Researcher: What surface does this nanobody cover on its target, an HTH dtxR-type domain-containing protein from Thermotogae?

Target: MGISESLEDYLKSVYQIQIEKDFARVKDVVEILGVKTSSVISALKKLSENGLVDYEKYRYIRLTQAGLMQASLLFEKHNSLKTFLEEVLYIESRKAGELAHGLEHHLNQELLTKMEAVTRFFAEDPELLKKLQTYVDDYEKESQVTLDRQESGKVYRVEAVRGDPELKRRLLSMGVLPGTEIFLEAIAPLGDPIEIKVRGYRLSLRKKEARAVVVESI

Starting nanobody: QGQLVESGGGLVQPGGSLRLSCADAGDIFAYIVMAWYRQAPGKERELVARIFPFGYIFYADFVKGRFTISRDNAKSTLYLQMNSLKPEDTAMYYCARGTDVLDRGPENAYWGQGTRVTVSA

Predicted structure:
Amino acid sequence: MGISESLEDYLKSVYQIQIEKDFARVKDVVEILGVKTSSVISALKKLSENGLVDYEKYRYIRLTQAGLMQASLLFEKHNSLKTFLEEVLYIESRKAGELAHGLEHHLNQELLTKMEAVTRFFAEDPELLKKLQTYVDDYEKESQVTLDRQESGKVYRVEAVRGDPELKRRLLSMGVLPGTEIFLEAIAPLGDPIEIKVRGYRLSLRKKEARAVVVESI
Amino acid sequence: QGQLVESGGGLVQPGGSLRLSCADAGDIFAYIVMAWYRQAPGKERELVARIFPFGYIFYADFVKGRFTISRDNAKSTLYLQMNSLKPEDTAMYYCARGTDVLDRGPENAYWGQGTRVTVSA
């Protein structure tokens, strides 16, 4: 039985509080989620209508058996995601938790099982895990030297232009050449196109084109 | 508000076995994650194992197949079967509801009082 991602966050919050304190109050949920009391009350009413929470105004809050079961599954998905992110991808614990929270609502059983298997595989071979993490670090560092990986609103110096001869010639003819300063003006929401300003005029680059431009931060 | 009470600790020789128990007086045991942690003198608490309501189990790397976590929902009791014990397993063992996996940190977990395990000749 599905509820919205927003309602799932409220359900998870009540579950966490109940594990810690045996019951929840509206103020506890307000504190955890950082939302208005009216929003919490509205969500609890919807969860109650779905049979997941026992709630009446001015009373303690507890999950029903159905609510506990549904929250337990969300928690399992969260833990599996977080473990993969922390142990395989080397992401700091707090950040891994934030990412797991954002992804857990979309995790199905097939993906969950596959992720657990990959995590286990590397846990059983620390030398192979170290090789993977080194490769990922090197790949990430290499990727961050190109224009498509940079932040908007900053100036960069072109260090090199690479790629196929036609792309290279086109970029050089527009003034994108080694030693030139460029201003990364904007990046579209999907990461493509990328708008730059060079020598007083604007260029719009595809992500693949920007990947050909090696830069250094000034 | 239910309490967690650990038992089964004691003195054991290297290579020996112990079975720890944790009775949960709360009423939601069957629906929550339960865990064992340990703390050796002068060290921080570390996860030993956790068990989820629907069967997922996680073991810390140092366990290496020597320990088995289990639960009996009818008795609201968590277990840790410890085999092939080593001197480095000497620690205070704690039962817990809620863990740092809940993203609120280990200080927010509900802890028992602990049971001491000593592995020495």

Modeller: A mostly helical one. The target offers nonpolar surface at Tyr15, Ile19, Leu68, Met69 and Phe75, alongside polar and charged residues such as Ser72, Asn79 and Lys82. Numbering runs sequentially along each chain, without an antibody scheme. All structures here are computed, so every binding effect is a prediction, not a measurement.

Researcher: Suppose someone swaps in N108S, in CDR3. Is that a predicted upgrade for binding?

Modeller: Yes, an upgrade, and it carries forward. Asn108 grazes target Glu20, and serine grazes Ile19 as well. Elsewhere, binder Tyr56 gains a hydrogen bond to target Asn79, so the benefit may be indirect.

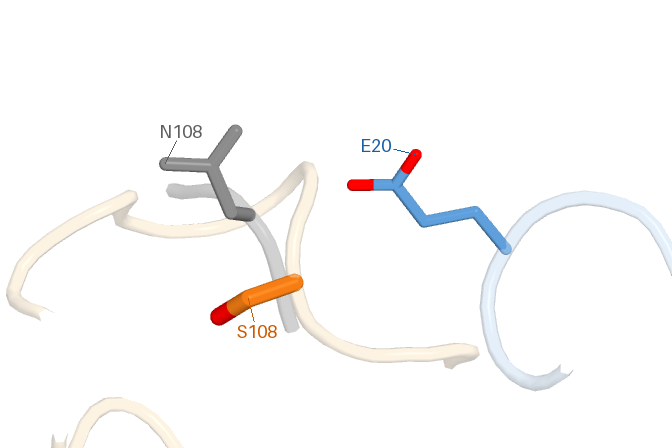
N108S beside target Glu20, with the old side chain gray, the new one orange and target residues blue. Here and below, any dashes link polar atoms that lie close in one sampled model; the text goes by what most predictions agree on, which may be fewer bonds.

Researcher: Is the nanobody expected to bind worse after Y110L than the best design so far?

Modeller: Yes, it is predicted to bind worse. This CDR3 tyrosine only brushes target Ile19, and leucine brushes Ile19 and Glu20. Such faint contacts don't explain the loss.

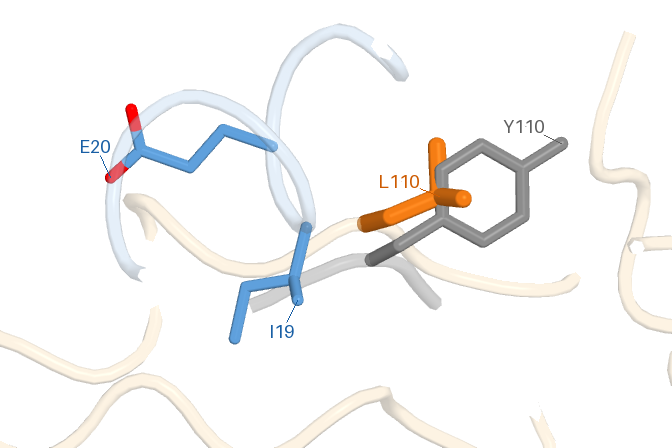
Y110L beside target Ile19 and Glu20.

Researcher: Does the F54V/G98P variant bind more tightly in the predictions?

Modeller: Yes, more tightly, and both swaps stay. In CDR2, Phe54 rests against target Met69 and Leu73, whereas valine just reaches Met69 and Glu76. In CDR3, position 98 trades a faint contact with target Ile19 for one with Tyr15, and binder Thr99 settles against target Ile19 and Glu20. Proline may steady the loop, but neither swap can be credited alone.

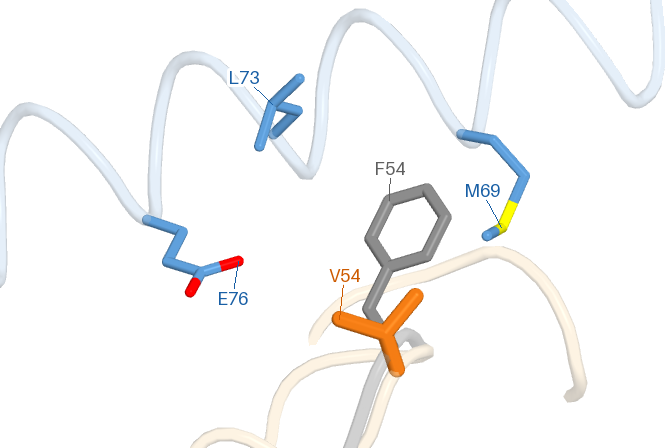
F54V beside target Met69, Leu73 and Glu76.

Researcher: Is P53S worth pursuing for binding?

Modeller: No, predicted binding is far worse. The ring of Pro53, in CDR2, sits against target Met69 and Ser72, while serine only skims Ser72. Binder Gln1 also loses target Asp22. The ring probably supplies both nonpolar contact and loop shape.

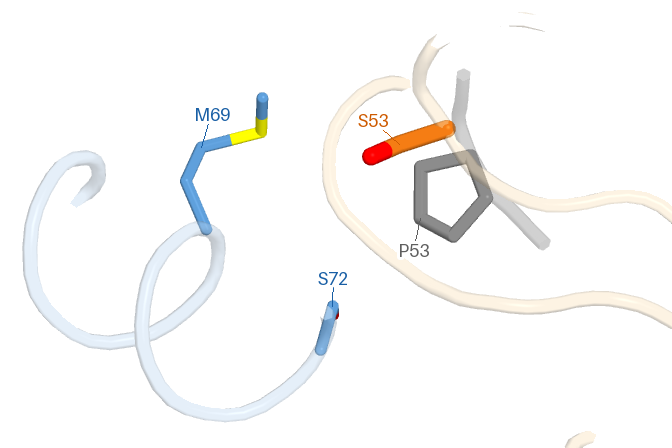
P53S beside target Met69 and Ser72.

Researcher: Does P53L raise, lower or preserve binding?

Modeller: It lowers predicted binding sharply. Proline fits against target Met69 and Ser72, but the leucine variant has no reliable placement from which to read contacts. Being nonpolar is apparently not enough here.

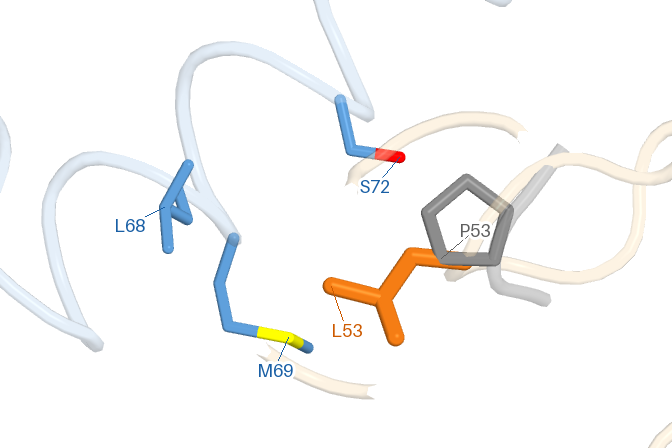
P53L beside target Leu68, Met69 and Ser72.

Researcher: Would V33P, in CDR1, be an upgrade?

Modeller: No, a predicted downgrade. Val33 touches target Ser72 and hydrogen-bonds to Tyr15 through its backbone. Proline meets target Phe75 instead and loses that bond, perhaps because it has no backbone NH. The backbone of binder Tyr31 switches its bond from target Ser72 to Tyr15.

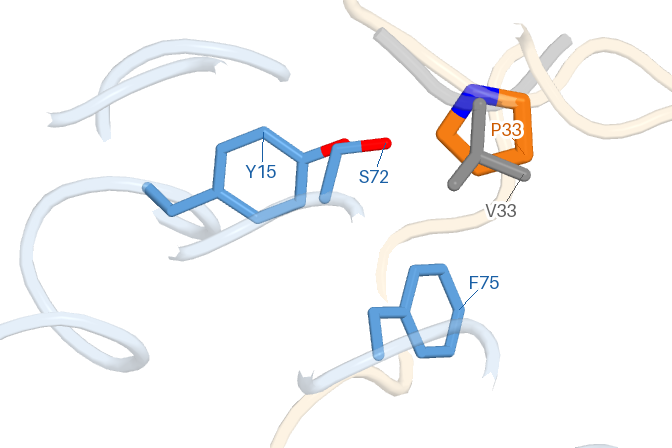
V33P beside target Tyr15, Ser72 and Phe75.

Researcher: Is it a worse binder after I32W?

Modeller: Yes, far worse in the predictions. Ile32, in CDR1, nestles against target Tyr15 and Ile19. With tryptophan, no trustworthy arrangement emerges, possibly because the large ring lacks room.

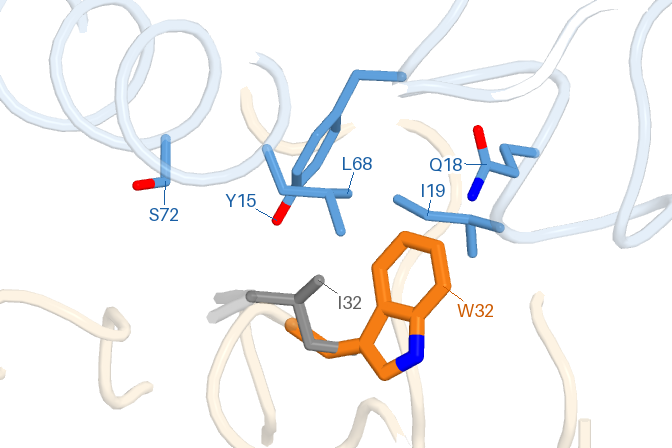
I32W among target Tyr15, Gln18, Ile19, Leu68 and Ser72.

Researcher: Does the I32V variant bind more tightly than the best design so far?

Modeller: No, it is predicted to bind far less tightly. One carbon shorter, valine hardly reaches target Tyr15 and Ile19. New backbone bonds form elsewhere, but binder Ile28 loses target Leu68, and binder Tyr31 its bond to target Gln65. The site seems to need isoleucine's full reach.

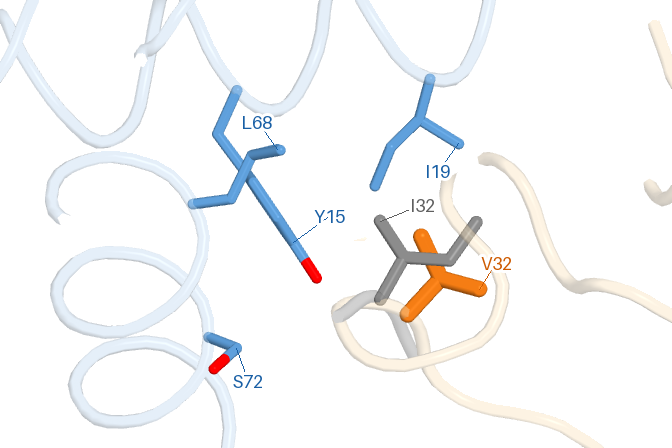
I32V among target Tyr15, Ile19, Leu68 and Ser72.

Researcher: Is V33W worth pursuing?

Modeller: No, modelled binding is much worse. Valine's contacts with target Tyr15 and Ser72 vanish, and tryptophan finds no lasting replacement. The nanobody shifts, suggesting that the ring doesn't fit.

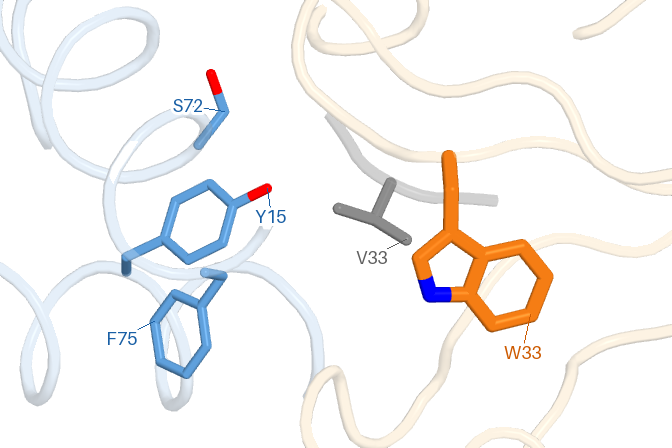
V33W beside target Tyr15, Ser72 and Phe75.

Researcher: Does L102S raise, lower or preserve binding?

Modeller: It raises predicted binding and joins the best design so far. Leu102, in CDR3, only grazes target His78, whereas Ser102 makes a backbone hydrogen bond to target Lys82. A small polar residue may let the loop sit better against this charged patch.

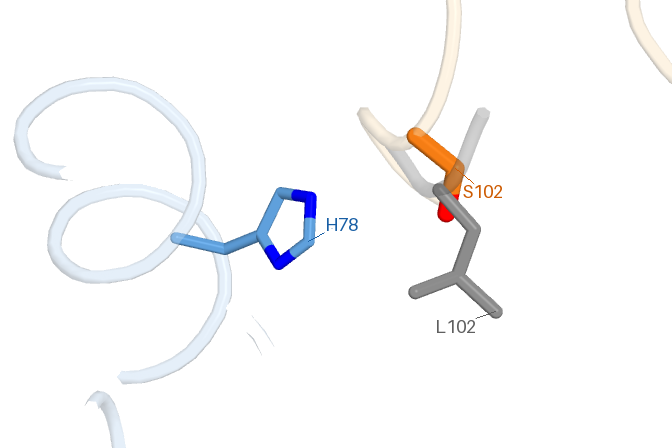
L102S beside target His78.

Researcher: Suppose someone swaps in V33L/V101L. Is that an upgrade?

Modeller: No, more of a wash for predicted binding, so both valines stay. Leu33 keeps the backbone bond to target Tyr15 but loses Ser72 and Phe75. In CDR3, Leu101 keeps target Phe75 but loses His78 and Asn79. The pair seems tolerated, though this trial can't separate their effects.

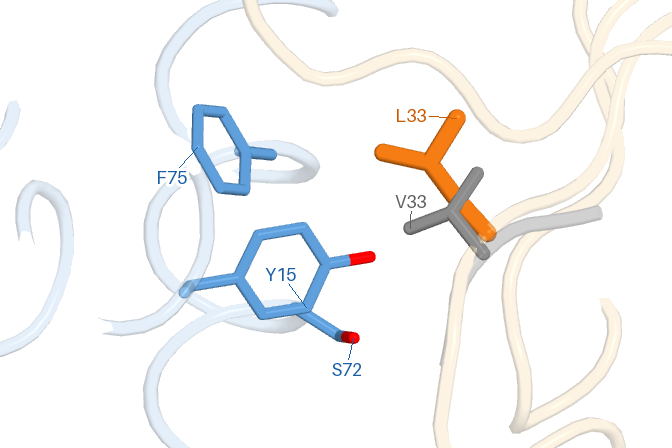
V33L beside target Tyr15, Ser72 and Phe75.

Researcher: Is it a worse binder after Y31F/I32A?

Modeller: Yes, predicted binding is far worse. Phe31 still lies against target Gln65, Leu68 and Met69, but without the hydroxyl it loses the hydrogen bond to Gln65. Ala32 scarcely reaches target Tyr15 and Ile19. Given I32V, the shortening is a likely contributor, though neither swap is isolated.

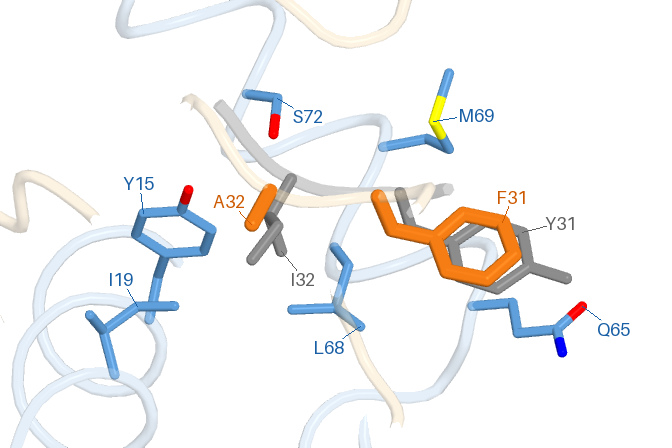
Y31F/I32A among target Tyr15, Ile19, Gln65, Leu68, Met69 and Ser72.

Researcher: Does the P53Y variant bind more tightly?

Modeller: No, far less tightly, as modelled. Like proline, tyrosine contacts target Met69 and Ser72. However, binder Val33 loses target Ser72 and Phe75, and binder Tyr56 its bond to target Asn79. Proline's compact, rigid ring may help other residues sit properly.

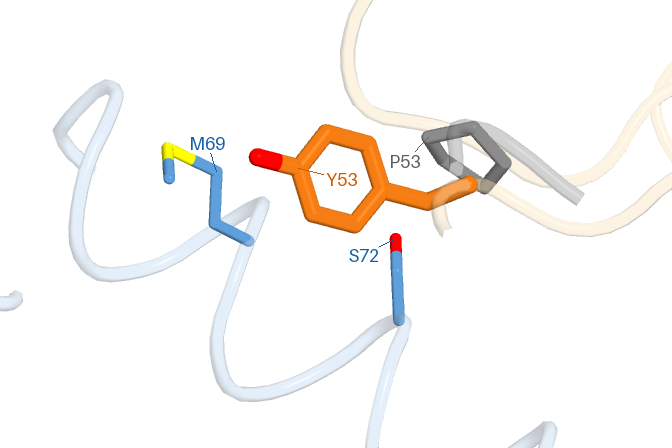
P53Y beside target Met69 and Ser72.

Researcher: With Ser102 now in the binder, is V33W worth pursuing?

Modeller: No, it is again predicted to bind far worse. Valine engages target Tyr15, Ser72 and Phe75, while tryptophan holds nothing consistently. The nanobody moves, and its Ile32 comes off target Tyr15.

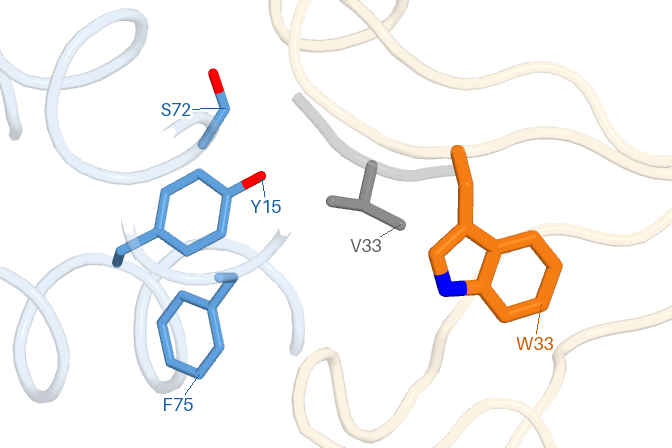
V33W beside target Tyr15, Ser72 and Phe75.

Researcher: Does P53Y/Y56F raise, lower or preserve binding?

Modeller: It greatly lowers predicted binding. Tyr53 adds a hydrogen bond to the backbone of target Met69. Phe56, also in CDR2, stays against target Glu76 and Glu116 but loses tyrosine's bonds to Asn79 and Ser80. P53Y alone is already very costly, so the share of Y56F is unclear.

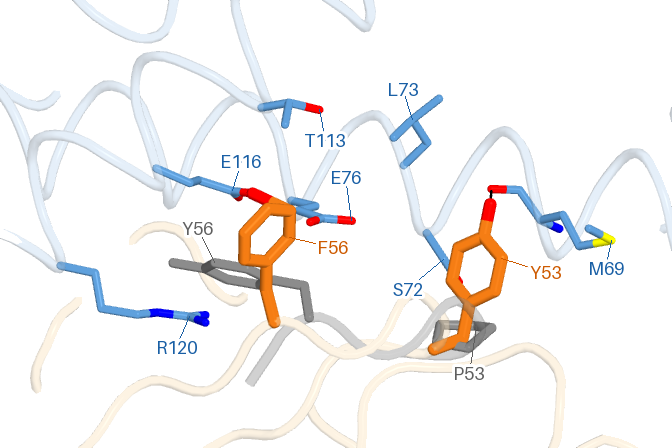
P53Y/Y56F with target residues including Met69, Ser72, Glu76 and Glu116.

Researcher: Would V33Y be an upgrade?

Modeller: No, a large predicted downgrade. Tyrosine keeps none of valine's hold on target Tyr15, Ser72 and Phe75. The nanobody repositions, its Phe52 leaving target Phe75 and its Pro53 leaving target Met69. As with tryptophan, aromatic bulk is the probable problem.

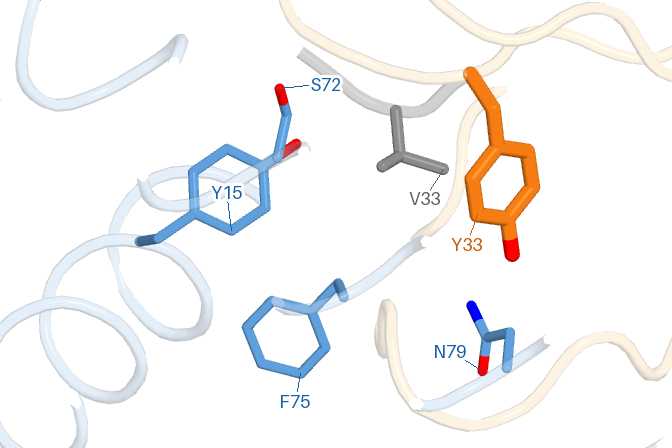
V33Y among target Tyr15, Ser72, Phe75 and Asn79.

Researcher: Is it a worse binder after D103W than the best design so far?

Modeller: Yes, computed binding is far worse. Asp103, in CDR3, forms a salt bridge with target Lys82. Uncharged tryptophan lies against target Lys12 instead, in a shifted complex where binder Tyr56 loses its bonds to target Asn79 and Ser80. The charge pair may anchor the loop, though added bulk could also matter.

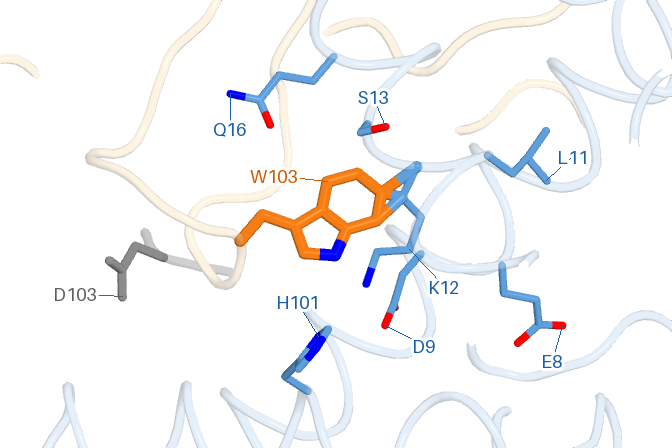
D103W, with the old binder overlaid on the new pose, near target residues including Asp9, Lys12 and Gln16.

Researcher: Does the F52S/S102R variant bind more tightly?

Modeller: No, it is expected to bind far less tightly. Phe52, in CDR2, covers target Phe75, Glu76 and Asn79, while serine merely brushes Glu76. Arg102 loses the backbone bond to target Lys82 and grazes Gln16. Lost aromatic contact and repulsion from that lysine are both plausible causes, and this trial can't distinguish them.

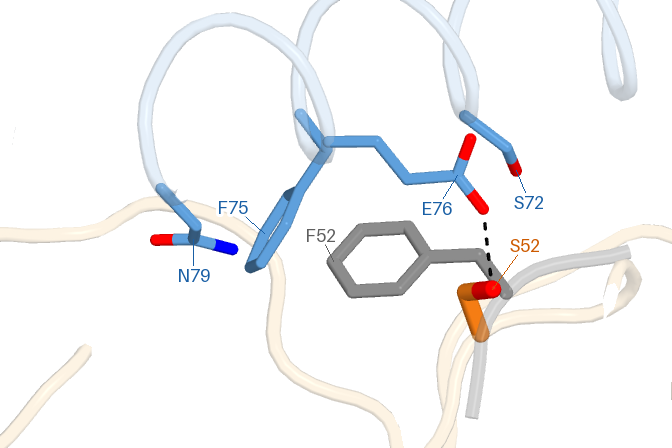
F52S among target Ser72, Phe75, Glu76 and Asn79.

Researcher: Which design is best overall?

Modeller: The one carrying F54V/G98P/L102S/N108S. It is predicted to bind far better than the start, with a confidently modelled interface.

Its sequence: QGQLVESGGGLVQPGGSLRLSCADAGDIFAYIVMAWYRQAPGKERELVARIFPVGYIFYADFVKGRFTISRDNAKSTLYLQMNSLKPEDTAMYYCARPTDVSDRGPESAYWGQGTRVTVSA

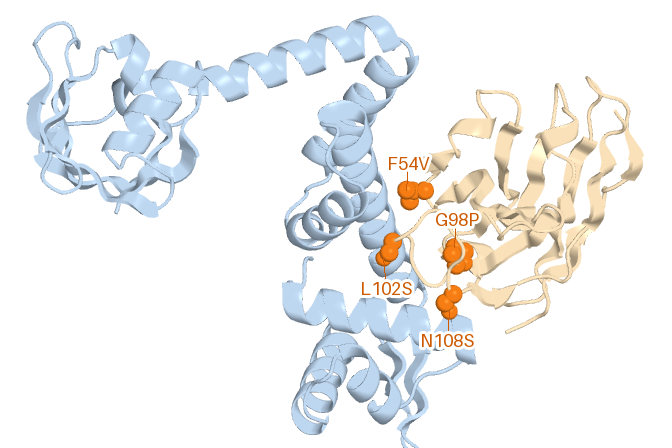
The whole final complex, with the target pale blue, the binder pale orange and side chains that differ from the start as orange spheres.

Researcher: What does this target want from a binder?

Modeller: The predictions favor closely fitted nonpolar side chains: binder Ile32 against target Tyr15 and Ile19, binder Pro53 against target Met69 and Ser72, and a modest aliphatic residue at binder position 33, its backbone bonded to target Tyr15. At target Lys82, they favor the binder's small Ser102 and acidic Asp103. They also favor Ser108 and the Val54/Pro98 pair in the binder. Its aromatic Tyr31, Phe52 and Tyr56 make broad contacts, though no trial isolates their value.

They disfavor shrinking Ile32 or enlarging it to tryptophan, aromatics or proline at 33, serine, leucine or tyrosine at 53, tryptophan at 103 and leucine at 110.